# A nanobody against a diatom ACB domain, mutation by mutation

The starting design was a nanobody whose three CDR loops lay across a mostly helical surface of an ACB domain-containing protein from Bacillariaceae. All structures and binding changes here were computed from modelled interfaces, not measured. Numbering is sequential along each chain.

Target: MSDLKAKFEEAAEKARVVQGVSNDDKLKLYGLFKQATQGPIGDRARPSLFSPTERAKFDAWAAFDDIDKQTAMTEYVALVATL

Starting design: QVQLQESGGGLVQAGGSLRLSCAASGSTSDISNMDWDRQAPGKQRELVATIAIGGIIVYADSVKGRFTISRDNAKNTVYLQMNSLKPEDTAVYYCNALVIAPDDYDYFYWGQGTQVTVSS

In CDR1, Asp30 and Ser32 hydrogen-bonded to target Gly20, Asn23 and Lys26. CDR2 laid aliphatic side chains around target Leu27, Pro52 and Thr53. CDR3 set Pro102 against target Ala15, Arg16 and Leu29, while Asp103, Asp104 and Asp106 formed salt bridges with target Arg16, Lys34 and Lys57, respectively. Each variant was made from, and compared with, the best design so far, called the incumbent.

## CDR2 and CDR3 around target Thr53 and Arg16

The first variant, I53V+D106E, was predicted to bind far worse. Binder Ile53 had nestled among target Asn23, Leu27 and Thr53, and binder Asp106 had paired with target Lys57. Both mutations kept the chemistry but altered the length, so reach may have mattered. No reliable pose emerged to show how.

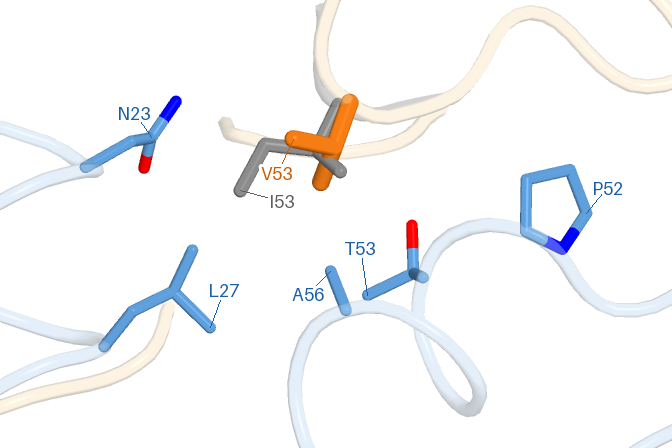
I53V laid onto the incumbent's pose near target Asn23, Leu27 and Thr53, with the old side chain gray, the new one orange and target residues blue. Each close-up shows one of several predicted models, with close polar atoms joined by dashes; the text goes by what most predictions agree on, which may be fewer bonds.

With A52I+A101L, computed binding fell steeply. Binder Ala52 had rested on target Pro52, while binder Ala101 only grazed target Lys26 and Tyr30. Either site may have lacked room for a branched side chain, although the modelled complex was too uncertain to confirm crowding.

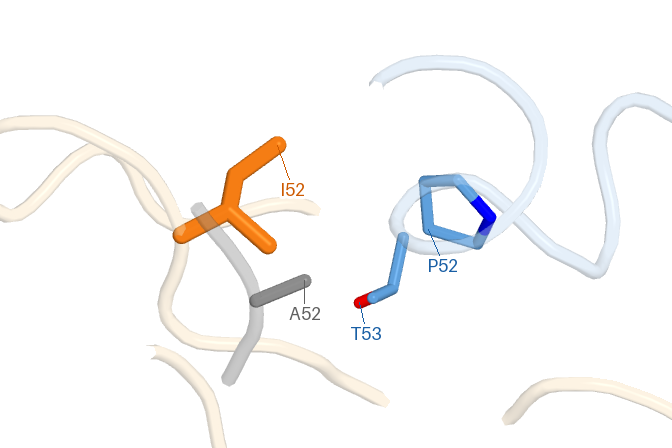
A52I beside target Pro52 and Thr53.

G54Y+Y107D improved predicted binding and became the incumbent. Binder Gly54 had made no steady contact, but tyrosine lay against target Asn23 and Leu27 and hydrogen-bonded to Asp24. Binder Asp107 turned a glancing contact with target Arg16 into a salt bridge, though binder Asp103 stopped packing against that arginine. Both the added ring and the complementary charge plausibly helped.

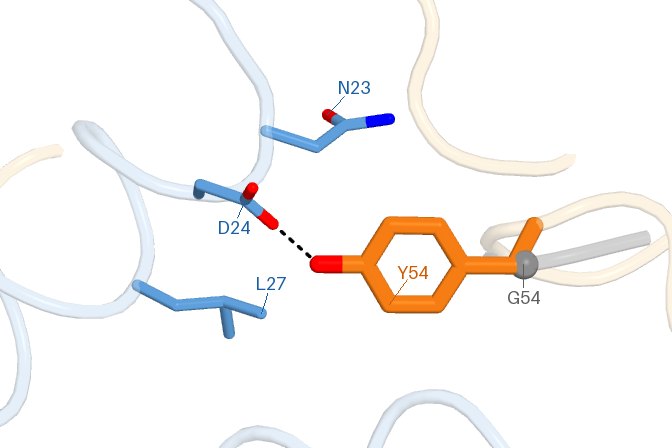
G54Y with target Asn23, Asp24 and Leu27.

N33A+A101G raised computed binding again and was carried forward. Before and after, binder residue 33 merely brushed target Thr53, as binder residue 101 did target Arg16, Lys26 and Tyr30. Nearby, binder Tyr105 gained packing against target Arg16, and binder Asp104 lost packing against target Lys34. Smaller residues may have let the loops settle, but the contacts gave no clear explanation.

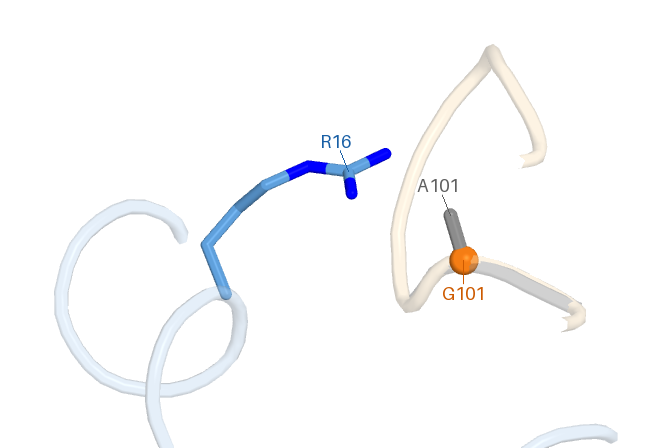
A101G near target Arg16.

L98H+D103L was predicted to bind worse. Histidine kept the binder's contact with target Thr53. Binder Leu103 spread over target Ala12, Ala15, Arg16 and Phe33 but gave up the salt bridge to Arg16, and packing shifted at binder Tyr54, Ile100 and Pro102. The wider nonpolar contact may not have repaid the lost charge pair.

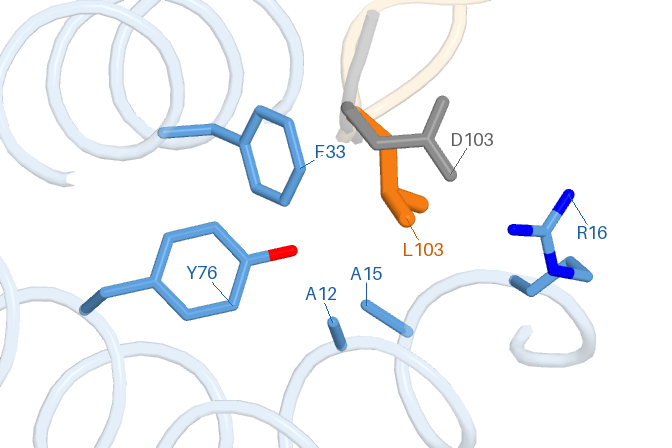
D103L among target Ala12, Ala15, Arg16 and Phe33.

## Polar contacts around target Asn23 and Lys57

Predicted binding was greatly reduced by S29D+D106S, and the complex could not be modelled with confidence. Binder Ser29 had scarcely reached target Gly20, whereas binder Asp106 had held a salt bridge to target Lys57. Losing that pair was a plausible cause, although the new CDR1 charge could also have hurt.

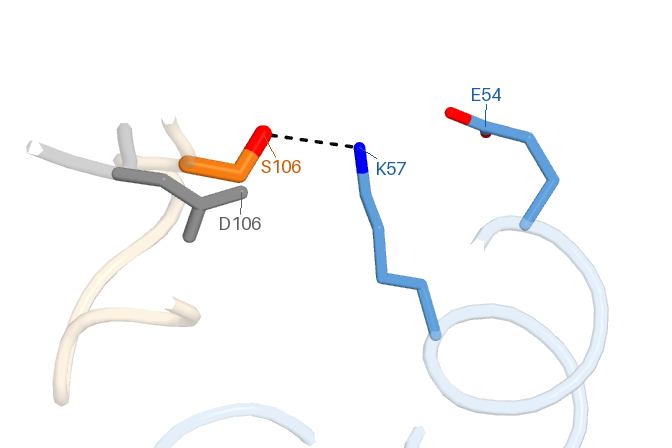
D106S near target Glu54 and Lys57.

Y54G+D107Y, which reversed an earlier pair of mutations, lowered computed binding. The contacts with target Asn23, Asp24 and Leu27 at binder position 54 vanished, as did the salt bridge from position 107 to target Arg16. Binder Ile53 and Tyr105 also lost backbone hydrogen bonds. This supported the Tyr54 and Asp107 pair without separating their contributions.

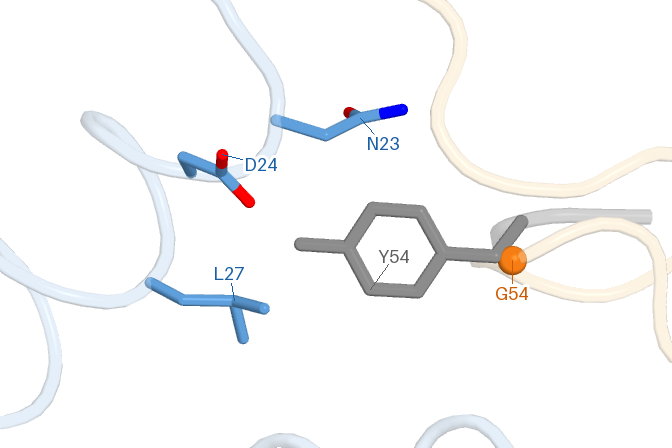
Y54G with target Asn23, Asp24 and Leu27.

The S32Q+I53Y variant was predicted to bind much worse and had no dependable pose. Binder Ser32 had hydrogen-bonded to target Asn23, which binder Ile53 also touched. Enlarging both neighbours of that asparagine may have overfilled a close-fitting region.

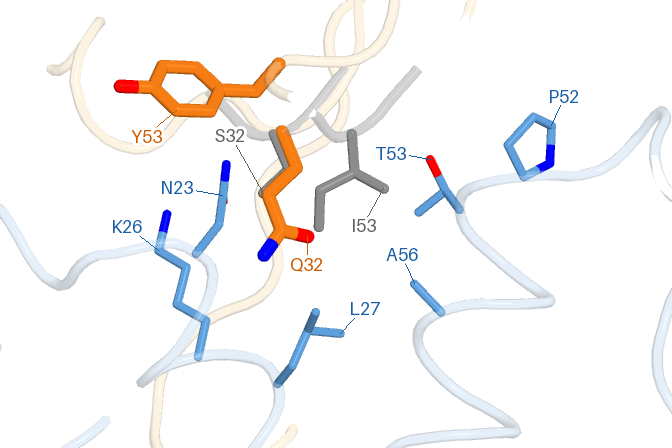
S32Q+I53Y laid onto the incumbent's pose near target Asn23, Leu27 and Thr53.

## The CDR3 tip and its neighbours

For Y54S+P102L, computed binding dropped sharply, leaving the new contacts uncertain. Serine removed the ring that had covered target Asn23 and Leu27. Binder Pro102 had fitted against target Ala15, Arg16 and Leu29, its backbone hydrogen-bonded to Tyr76. Proline restricts backbone shape, something leucine probably could not reproduce.

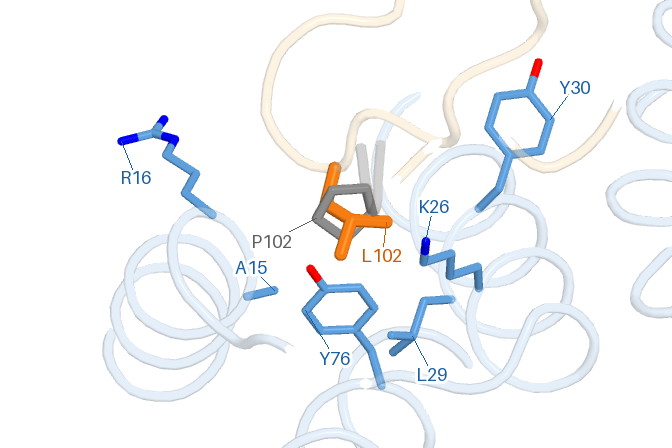
P102L among target Ala15, Arg16, Leu29 and Tyr76.

D30Y+G101R also brought a large fall in predicted binding, with no trustworthy pose. Binder Asp30 had made hydrogen bonds with target Gly20 and Lys26, and binder Gly101 had barely met the target. Tyrosine may have disturbed those bonds, and arginine may have been too bulky for the CDR3 tip.

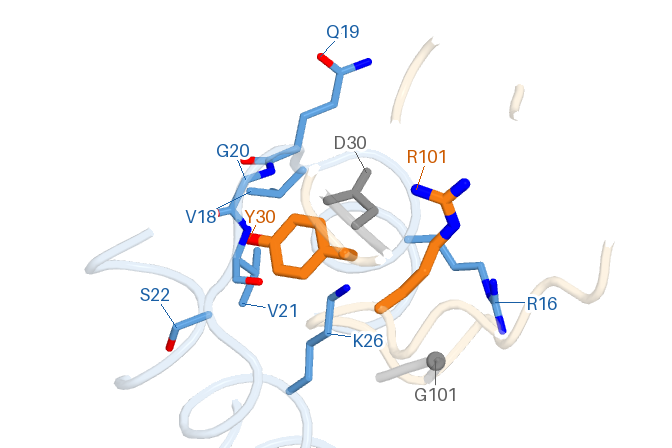
D30Y+G101R laid onto the incumbent's pose near target Arg16, Gly20 and Lys26.

With S32A+D106E, the nanobody was predicted to bind far worse and could not be placed reliably. Alanine lacked the hydroxyl that had bonded to target Asn23, and glutamate lengthened the acid paired with target Lys57. Because target Glu54 lay close by, a longer acid may have met more repulsion, but D106E was never tested alone.

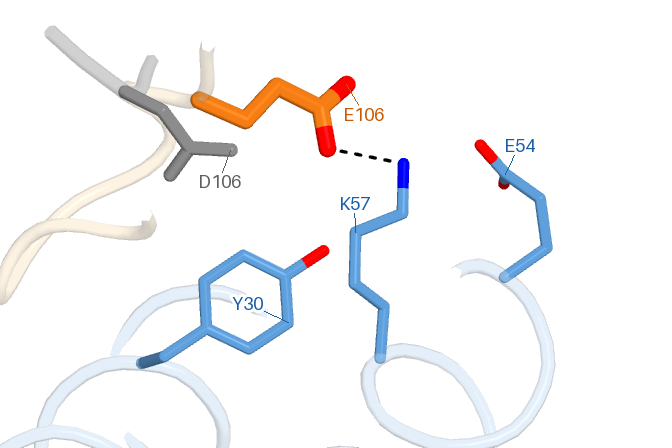
D106E near target Tyr30, Glu54 and Lys57.

Computed binding went far down with A52M+D103R. The new pose was unresolved, but the old contacts suggested two problems. Methionine added bulk where alanine had already met target Pro52, and arginine put a positive charge where aspartate had paired with target Arg16.

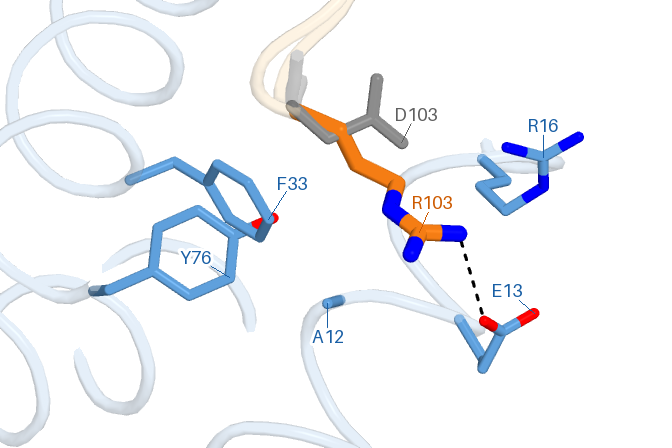
D103R near target Glu13, Arg16 and Phe33.

S29D+P102G severely reduced predicted binding and yielded no settled pose. Glycine removed the proline ring from the patch at target Ala15, Arg16 and Leu29, and probably loosened the loop. However, S29D, near target Gly20, had now appeared in two large losses, so it could not be assumed harmless.

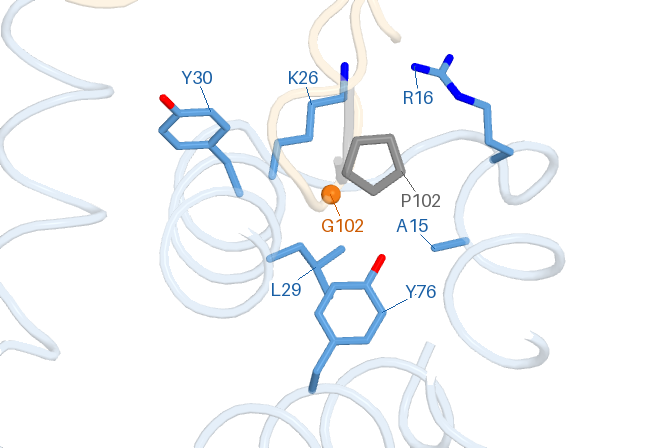
P102G laid onto the incumbent's pose near target Ala15, Arg16, Leu29 and Tyr76.

I56L+D103F was predicted to bind much worse, with an uncertain interface. Leucine changed the branching of a side chain that had rested on target Pro52. Phenylalanine might in principle have stacked with target Phe33, but like leucine and arginine at binder position 103, it could not keep the salt bridge to target Arg16.

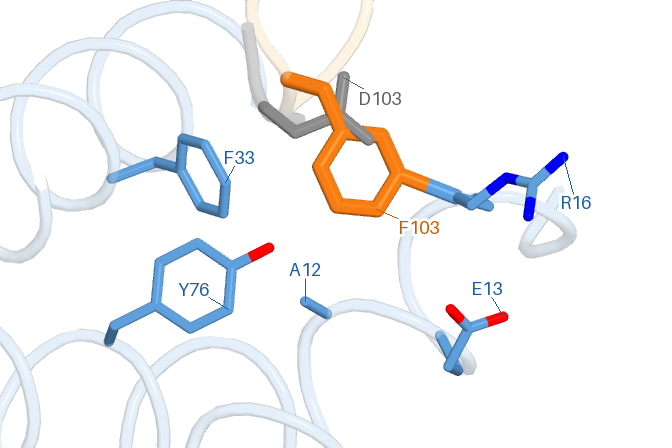
D103F near target Ala12, Arg16 and Phe33.

After V58I+I100E, computed binding plunged and no convincing pose remained. Binder Val58 had touched target Phe50 and Pro52, and binder Ile100 had packed against target Lys26 and Thr53. A nearby lysine does not guarantee that an acid will fit: glutamate may have been costly to bury there, and the larger residue at binder position 58 may have contributed.

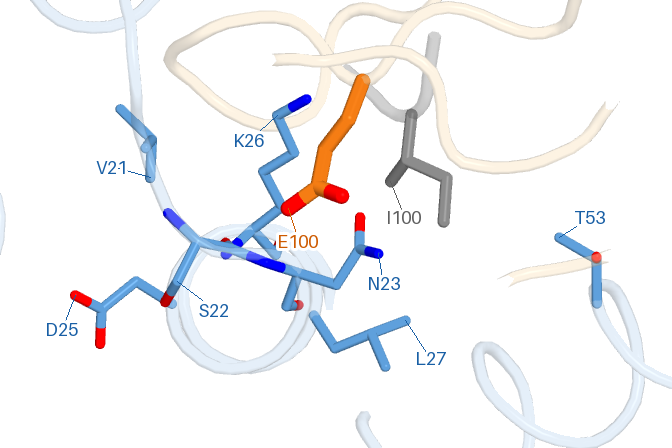
I100E laid onto the incumbent's pose near target Lys26, Leu27 and Thr53.

## The charged stretch of CDR3 and the CDR2 edge

D104V+Y105E cut predicted binding heavily, and its contacts could not be assigned. Binder Asp104 had touched target Phe33 and paired with Lys34, while binder Tyr105 had met target Arg16 through packing and a backbone hydrogen bond. Losing the salt bridge, the ring or both may have outweighed any attraction between glutamate and that arginine.

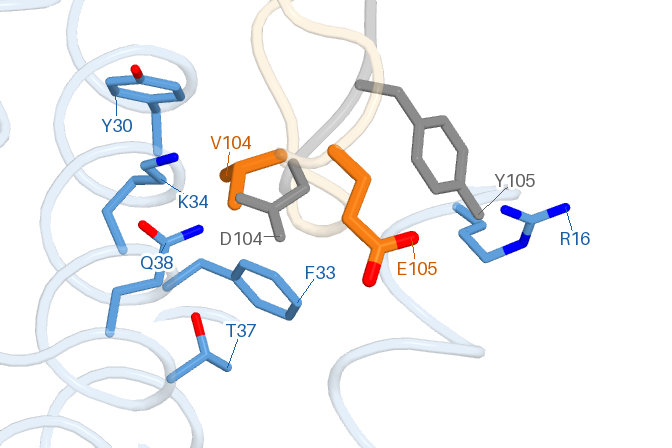
D104V+Y105E near target Arg16, Phe33 and Lys34.

M34E+Y105R was predicted to bind better and became the incumbent. Binder residue 34 had no steady target contact in either form. Binder Arg105 kept the backbone hydrogen bond to target Arg16 but brought a like charge close to it, and binder Asp103 regained packing against Arg16. These contacts did not readily explain the gain.

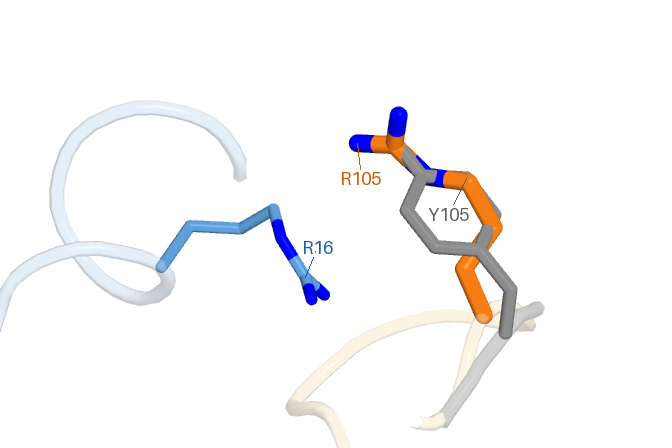
Y105R beside target Arg16.

With Y54F+I56T, computed binding went down. Binder Phe54 lay against target Asn23, Asp24 and Leu27 but lacked the hydroxyl to bond with Asp24. Binder Thr56 still touched target Pro52, with a smaller, more polar side chain. Either the missing hydrogen bond or poorer nonpolar packing could have been responsible.

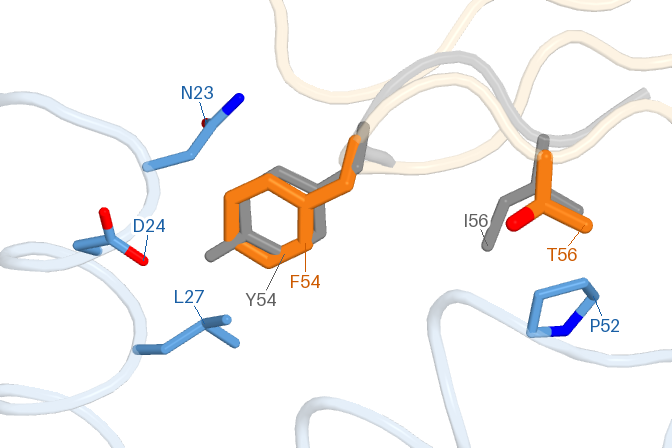
Y54F+I56T with target Asn23, Asp24, Leu27 and Pro52.

D106S+D107T left predicted binding far lower and the pose in doubt. The two binder aspartates had formed salt bridges with target Lys57 and Arg16, respectively. Neutral hydroxyl groups apparently could not stand in for one or both charges.

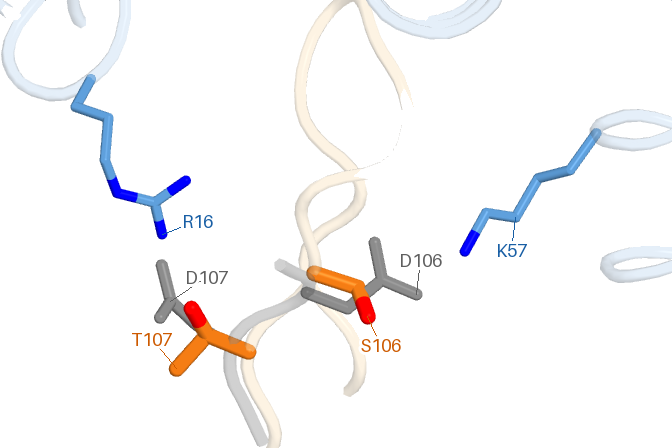
D106S+D107T laid onto the incumbent's pose near target Arg16 and Lys57.

## The whole interface

The best design carried N33A+M34E+G54Y+A101G+Y105R+Y107D. It was predicted to bind far better than the start, and its interface was modelled with confidence.

Final design: QVQLQESGGGLVQAGGSLRLSCAASGSTSDISAEDWDRQAPGKQRELVATIAIYGIIVYADSVKGRFTISRDNAKNTVYLQMNSLKPEDTAVYYCNALVIGPDDRDDFYWGQGTQVTVSS

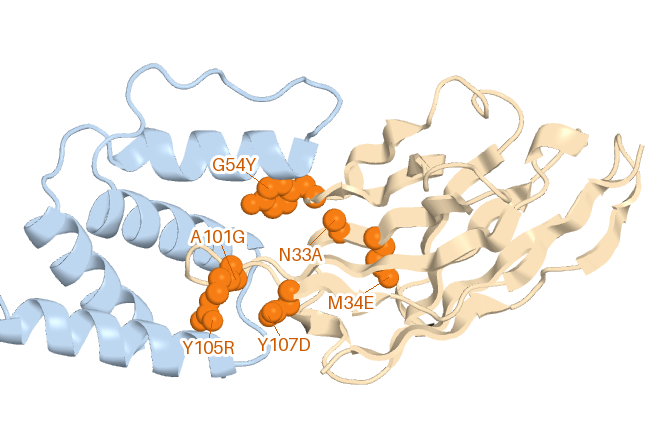
The final complex, with the target pale blue, the binder pale orange and side chains that differ from the start as orange spheres.

Because mutations always came in pairs, preferences at single positions remained inferences. In CDR3, the predictions favored short acids facing the target's basic residues: binder Asp103 and Asp107 at target Arg16, and binder Asp106 at target Lys57. Binder Asp104 stayed against target Phe33, although its salt bridge to Lys34 was absent from the final model. The favored loop tip combined nonpolar Ile100, small Gly101 and rigid Pro102.

In CDR2, the predictions favored a small Ala52 and aliphatic Ile53, Ile56 and Val58 around target Pro52 and Thr53. Binder Tyr54 offered both a ring for target Leu27 and a hydroxyl for target Asp24. In CDR1, they favored the compact hydrogen-bonding residues Asp30 and Ser32.

The models disfavored variants that added bulk at binder positions 52 or 101, resized Ile53, replaced Pro102, put a charge at position 100 or gave up CDR3 aspartates, even for glutamate at position 106. Overall, they favored keeping the closely fitted contacts and making changes at positions that had little hold on the target in the starting design.